Mutating a nanobody against thiamine-phosphate pyrophosphorylase

The target is thiamine-phosphate pyrophosphorylase from Alphaproteobacteria, possibly a single domain of it.

Target sequence: MKLDPFYLIVDNADWVERLVPLGIKLIQLRMKNKNIEIINHHIKRAKNICDKFGAQLVINDYWKIAIDEKCDFIHLGQEDLCNADIPAIRKNGIKFGLSTHDEHELDISMSVSPEYIALGPIYPTILKK

Starting nanobody, numbered sequentially along the chain: EVQLQASGGGLVQAGGSLRLSCAASGSSISRYAMAWYRQSPGKERELVAKSILGATTYADSVKGRFTISNDAAKNTVDLQMNSLKPEDTAVYYCNAVLIPFSGGSRIVPFVWGQGTQVTVSS

Structure prediction before any mutation:
């Protein structure tokens, strides 16, 4: 899979709904909100607009919701990987990227074969919080 | 940017040998962590062998039977498979991951070659 070189990270679906119609092709929804109902609502909204415009949505962490909402791409940190059911994620056609910070984590990444690794945290490049 | 093409699969009797070759183009393999994976019907893709900066690692099921080797001059990564068993039957895939350098955030894709079928008959 070819990743768009312009990879945005936003913390709510409002930004997804603003930016995707303007031509953004690859966008990650990364929410720190622990209220699962709010997160689910934002994921549904983000998926709907990304599907409409053909943009690739990436869900940070929340792989169970991604399965339920039929998202096809997630991003995991190394700690998230420890708690994730990788076989279930793959069985549901979900691809994933993985944060990787050193040679030890590269070994781990190769054992699970993500679509990509991210060197260090992925930060919003054009948005203020 | 790197493109991979695996070859060398085929039908072989148990106890036999095959050598798979992964030809790389567009970039030198010396900059990559190189690996071979396999996928049997109904199973997940599994790591078979990897080579990172000259260090090689193997899945327990193939240790002592398989050898991964890099040839920088030919820009190839080979998998020598000896003492083949029926359970080695799978589609074999080569893979490249650019070895990351320090500094800044970067997205590095896992690059896959097309699979090559290996079938081991009893």
């Amino acid at each position: 899979m070819k990743l768009d070189p312009f990879y945005l990270i936003v913390d709510n679906a409002d930004w997804v709904e603003r930016l995707v119609p303007l031509g953004i092709k690859l966008i990650q929804l990364r929410m720190k909100n622990k209220n699962i109902e709010i997160i689910n609502h934002h994921i549904k909204r983000a998926k709907n607009i990304c599907d409409k415009f053909g943009a690739q949505l990436v869900i940070n962490d929340y792989w169970k919701i991604a399965i339920d909402e039929k998202c096809d791409f997630i991003h995991l940190g190394q700690e998230d990987l420890c708690n994730a059911d990788i076989p279930a994620i793959r069985k549901n056609g979900i691809k994933f990227g993985l944060s990787t910070h050193d040679e030890h984590e590269l070994d781990i990444s190769m054992s699970v074969s993500p679509e990509y690794i991210a060197l260090g945290p992925i930060y919003p490049t054009i948005l203020k919080k | 940017e790197v493109q991979l093409q695996a070859s060398g699969g085929g039908l072989v009797q148990a106890g036999g040998s095959l050598r798979l070759s992964c030809a790389a183009s567009g970039s030198s393999i010396s900059r990559y962590a190189m690996a071979w994976y396999r996928q049997s019907p109904g199973k997940e893709r599994e790591l078979v062998a990897k080579s990172i900066l000259g260090a090689t690692t193997y899945a327990d099921s193939v240790k002592g039977r398989f050898t991964i080797s890099n040839d920088a001059a030919k820009n190839t990564v080979d998998l020598q498979m000896n003492s083949l068993k029926p359970e080695d039957t799978a589609v074999y895939y080569c893979n490249a991951v650019l070895i990351p350098f320090s500094g800044g955030s970067r997205i590095v894709p896992f690059v896959w070659g097309q699979g090559t079928q290996v079938t081991v008959s009893s």

All structures and mutation effects here are inferred from a model's predictions of the interface, not measured.

The first design carries K50Y in the nanobody's CDR2, and predicted affinity decreases sharply. In the starting sequence, K50 forms a salt bridge with D107 and packs against M110, both on a target helix. The mutant has no reliable pose, so its contacts are unknown, but losing the positive charge may be costly in this setting. The starting sequence remains the parent sequence.

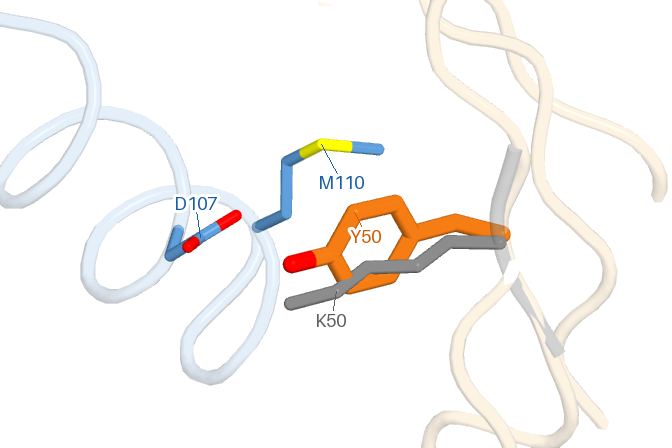
K50Y, overlaid on the earlier pose near target D107 and M110, with the old side chain gray, the new one orange and target residues blue. The close-ups each come from a single predicted structure, whose polar contacts are dashed; the text goes by what most predictions agree on, which may be fewer bonds.

With A33L+F110L, predicted binding is weaker. A33 in CDR1 rests against target M110. The nanobody's F110, in CDR3, lies across target S109, M110, S113, P114, Y116 and I117, and its backbone hydrogen bonds to that of E115. Leucine could crowd the first site or underfill the second, but the model cannot place the mutant with confidence. Neither mutation is kept.

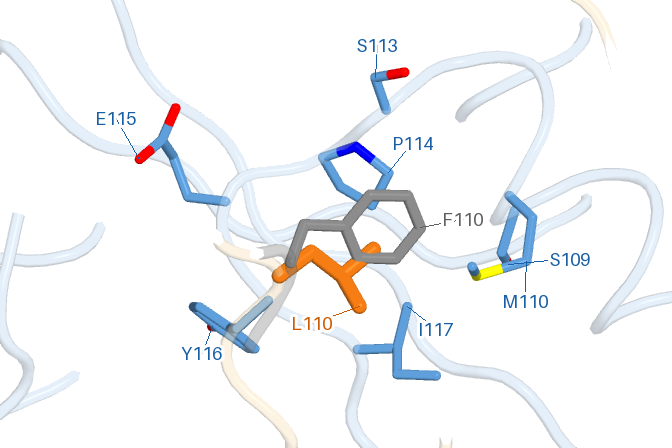
F110L among target S109, M110, S113 and P114 through I117.

V108F, in CDR3, is expected to give a stronger binder. V108 makes a backbone hydrogen bond with I117 on a target strand and packs against I117 and L119. Phenylalanine keeps the bond and the I117 contact, though not the one with L119. A larger hydrophobic side chain may cover the strand better, although no new contact confirms this. This design becomes the parent sequence.

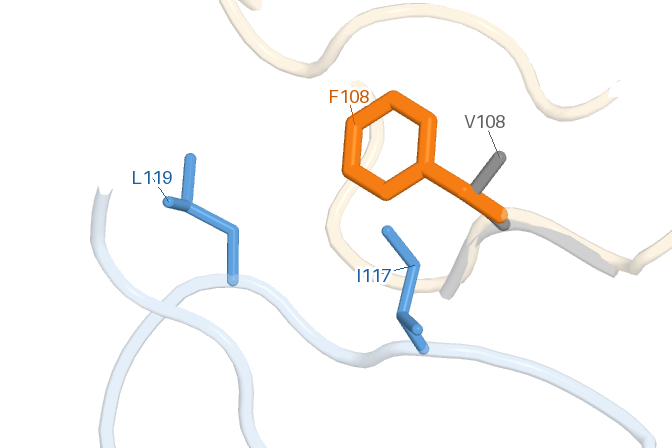
V108F beside target I117 and L119.

Computed binding goes down with K50D. The salt bridge to target D107 gives way to two negative charges close together, which probably repel. The packing around target M110 also shifts, as nanobody I52 loses contact with it and V97 gains contact. The parent sequence keeps its lysine.

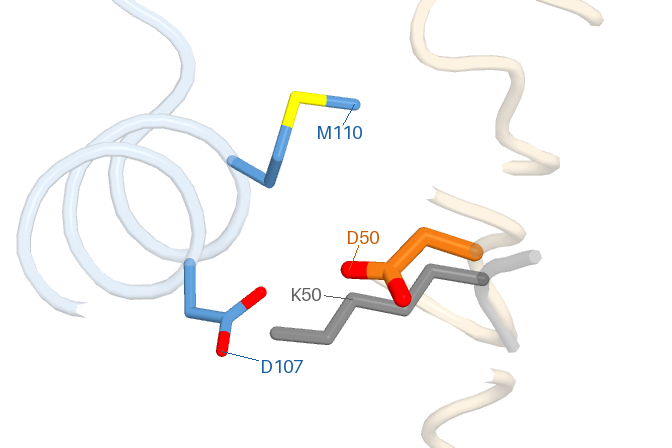
K50D beside target D107 and M110.

For F110W, predicted affinity is much lower. Tryptophan is still aromatic, but its double ring may be too large for the site that phenylalanine occupies between the target's helix and strand. With no dependable pose, that remains a guess. F110 stays.

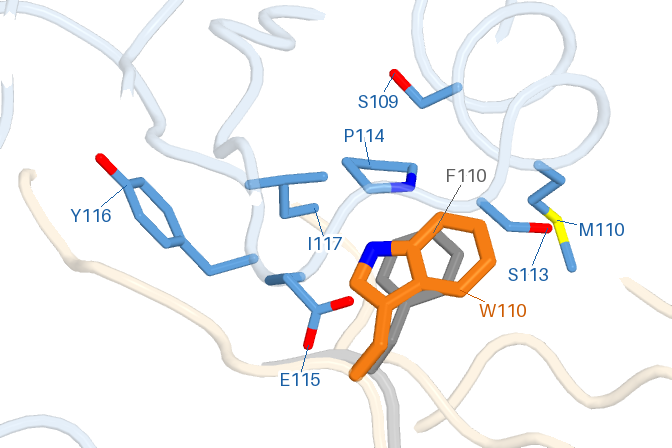
F110W with target S109, M110, S113 and P114 through I117.

Next comes K50Y+G103N, and predicted binding is far weaker. The lysine's salt bridge to target D107 is again removed, while G103 in CDR3 has no steady target contact to lose. The pose is uncertain, but the resemblance to the first design points toward K50Y as the cause. The pair is dropped.

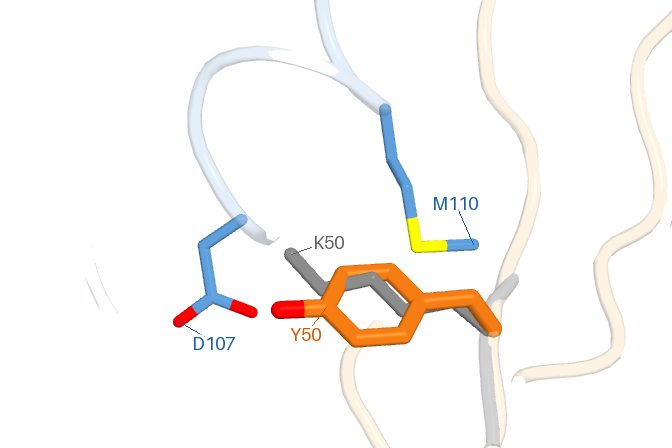
K50Y, overlaid on the earlier pose, with target D107 and M110.

G103N+F108V leaves predicted affinity about the same. V108 retains the backbone bond to target I117 and packs on I117 and L119, while N103 makes no lasting contact. Since valine at 108 was less favorable on its own, the asparagine may be making up the difference, perhaps through the shape of the loop. The parent sequence is unchanged.

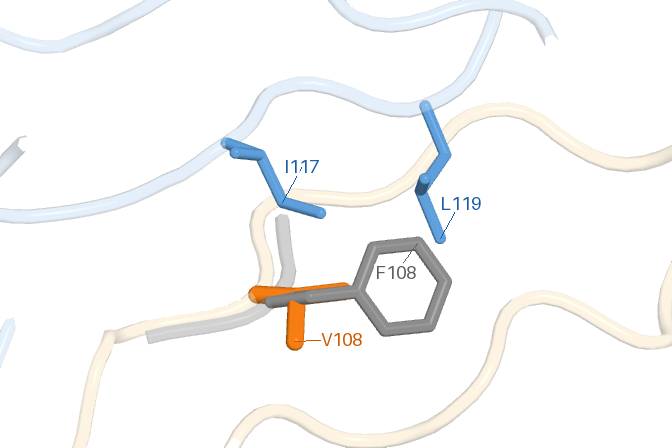
F108V next to target I117 and L119.

S102D+F108V is expected to be a much weaker binder. S102 in CDR3 has no steady contact with the target, and the mutant yields no trustworthy pose. Giving up F108 should cost something, but valine there has supported a defined complex before, so the added negative charge may contribute too. Neither change carries forward.

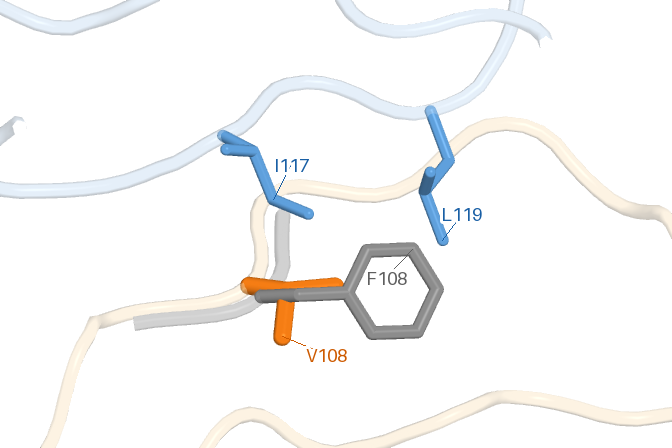
F108V with the target strand residues I117 and L119.

With F101H+G103N, both in CDR3, predicted affinity increases greatly. F101 packs against the target's E103, whereas H101 only grazes target L119, and the nanobody's N103 still has no steady partner. These contacts do not explain the gain. A more polar loop may sit better beside this part of the target, but the credit belongs to the pair, which joins V108F in the new parent sequence.

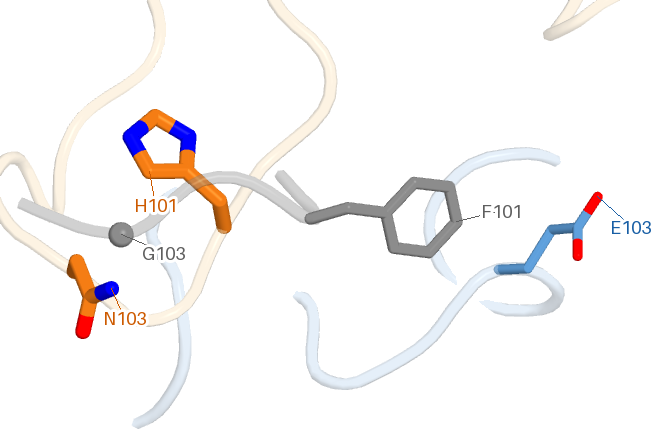
F101H and G103N on the nanobody, shown with target E103.

Computed binding goes down steeply for I52L+F110G. I52 in CDR2 packs on target M110, and leucine changes its branching. Glycine removes the whole ring that covers target S109, M110, S113, P114 and I117. That looks like the larger loss, although the mutations are not tested separately and the pose is unresolved. Both are discarded.

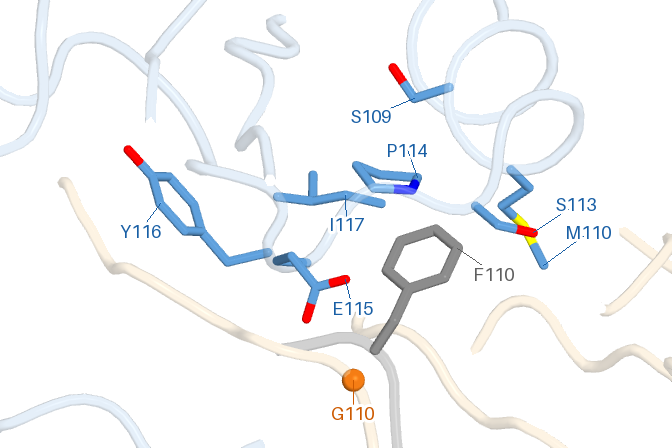
F110G facing target S109, M110, S113 and P114 through I117.

Predicted binding is also far weaker with A33M+F110M, which alters two residues that touch target M110. Methionine is much longer than alanine and lacks the flat, rigid face of phenylalanine, so either could spoil the fit. The model finds no convincing placement, and the parent sequence stands.

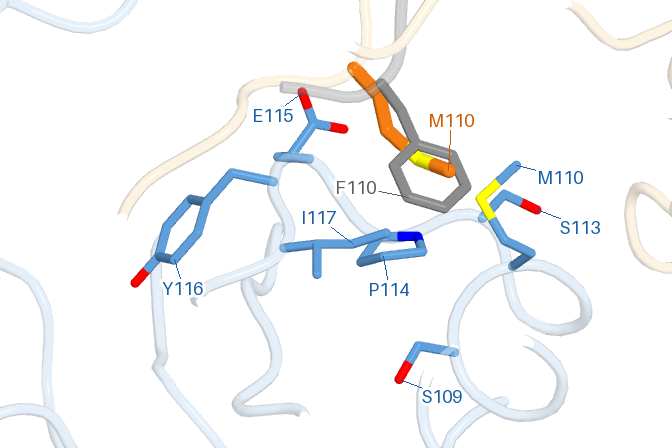
F110M surrounded by target S109, M110, S113 and P114 through I117.

K50Y is now tried alone on the parent sequence containing H101, N103 and F108, and predicted affinity is much lower. Once more the pose is unreliable. The changes in CDR3 apparently do not make up for replacing the lysine that pairs with target D107, and K50 is retained.

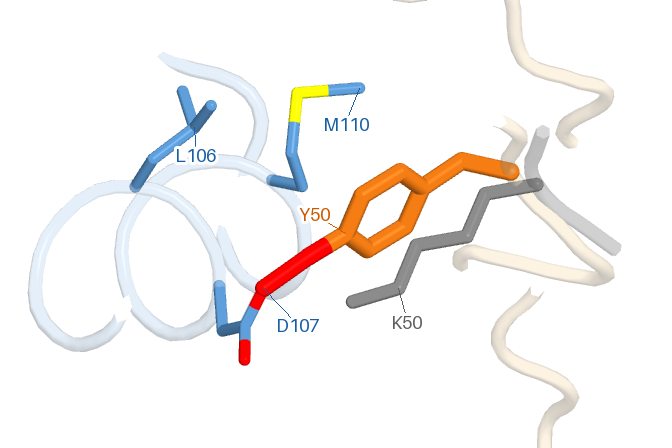
K50Y near target L106, D107 and M110.

For F108N, predicted affinity decreases substantially. F108 lies against target I117, and a small polar amide is a poor match for that hydrophobic side chain. Asparagine could in principle keep the backbone hydrogen bond, but the pose is too uncertain to tell. The mutation is set aside.

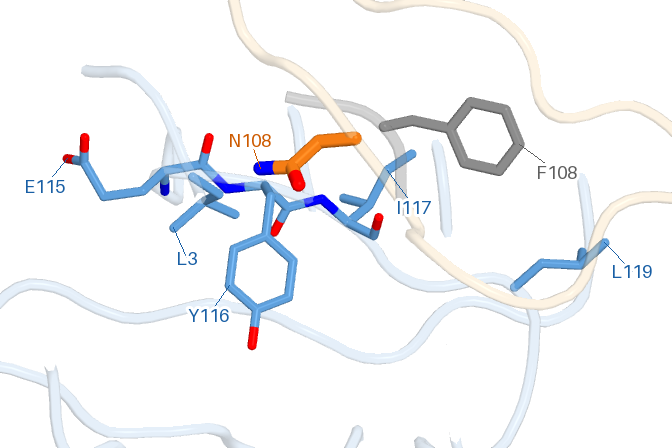
F108N, overlaid on the earlier pose, with target L3, E115, Y116, I117 and L119.

F108V by itself is expected to give a far weaker binder. Valine keeps both the backbone bond and the packing with target I117, but nanobody P100 loses its own contact with I117. The ring may therefore help hold the surrounding loop against the strand. The penalty is larger than the earlier comparison of these two residues suggests, so it seems to depend on the rest of CDR3. F108 stays.

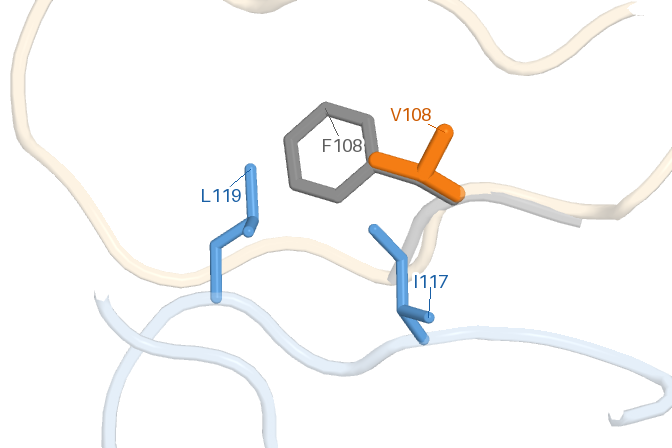
F108V against target I117 and L119.

K50D+V97K makes predicted binding much weaker. Aspartate again replaces the partner of target D107 with a like charge, and lysine replaces a CDR3 valine that packs on target I117. Burying a charge there would probably be costly, though no clear pose emerges and the two effects cannot be separated. The parent sequence does not change.

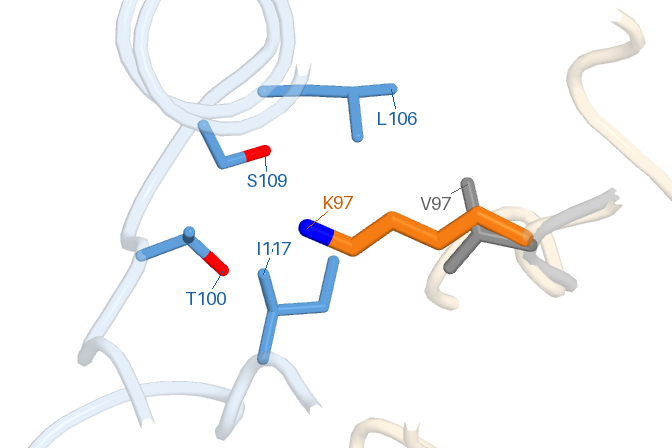
V97K, overlaid on the earlier pose, with target T100, L106, S109 and I117.

Computed binding goes down with P100M. The CDR3 proline packs on target I117 and L119, whereas methionine merely brushes Y123. Proline also restricts the backbone, so the mutation may sacrifice loop rigidity along with hydrophobic contact. P100 is kept.

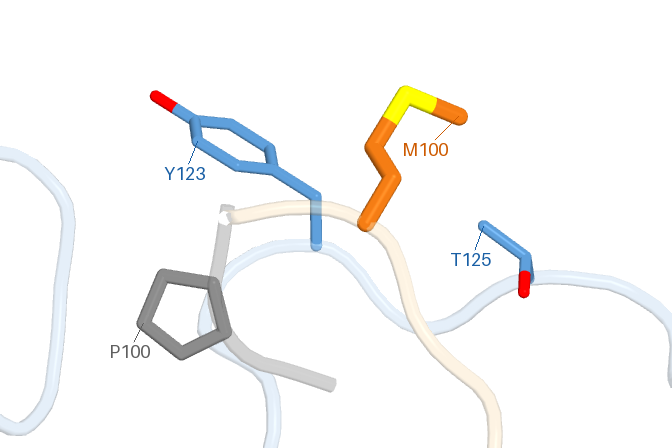
P100M near target Y123 and T125, with the old nanobody overlaid on the new pose.

With K50Y+L53R, both in CDR2, predicted affinity is higher. In place of the salt bridge, Y50 hydrogen bonds to target D107 and packs on D107 and M110. Nanobody V97 gains contact with M110 as I52 loses it. Position 53 has no steady target contact before or after, yet K50Y alone fares badly on the same parent sequence, so L53R makes the difference. Arginine may restore the positive charge lost from CDR2 or shift the loop to suit tyrosine, but L53R is never tested alone. Both mutations are kept.

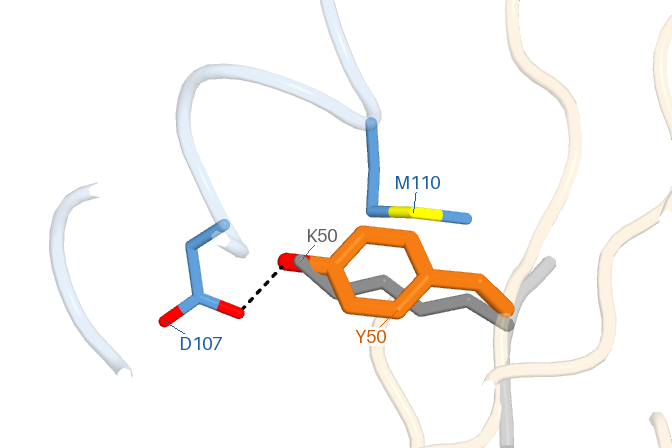
K50Y alongside target D107 and M110.

This last design, K50Y+L53R+F101H+G103N+V108F relative to the start, is the best overall. Its interface is modelled with confidence, and its predicted affinity is far higher than that of the starting nanobody.

Final sequence: EVQLQASGGGLVQAGGSLRLSCAASGSSISRYAMAWYRQSPGKERELVAYSIRGATTYADSVKGRFTISNDAAKNTVDLQMNSLKPEDTAVYYCNAVLIPHSNGSRIFPFVWGQGTQVTVSS

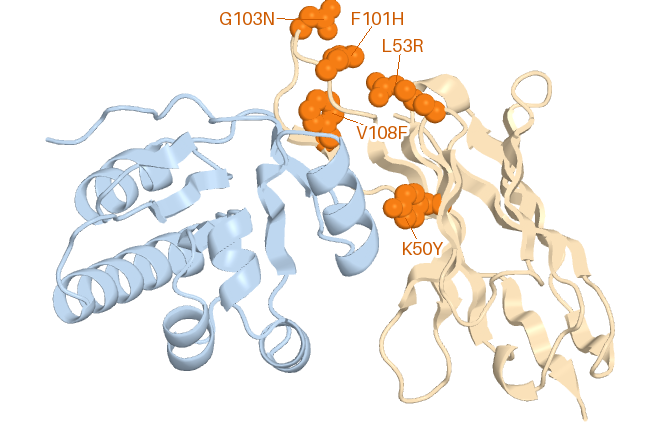
The final complex, with the target pale blue, the nanobody pale orange and side chains that differ from the start as orange spheres.

The predictions favor a binder that grips both the target's I117–L119 strand and the helix bearing M110. Along the strand and the loop leading into it, nanobody R106, F108 and F110 make backbone hydrogen bonds to target L119, I117 and E115, respectively. Hydrophobic side chains complete this contact: V97, P100 and F108 cover target I117, and I107 packs on target Y7, Y116 and A118. Phenylalanine is preferred to valine or asparagine at 108, and proline to methionine at 100. Every design that replaces F110 has lower predicted affinity, although only tryptophan is tested alone.

On the helix, target M110 is enclosed by nanobody A33, Y50, V97 and F110, with framework Y37 hydrogen bonding to its backbone. Y37 and W112 also pack on target S113, and I52 rests on target L106. Target D107 is best met by a hydrogen bond donor at position 50, either lysine or, when R53 accompanies it, tyrosine. The polar pair H101 and N103 is favored despite making little direct contact.

The predictions argue against a negative charge at 50 and against tyrosine there with L53 still in place. Less certainly, since these changes come only in pairs, they also disfavor larger residues at 33, lysine at 97 and aspartate at 102.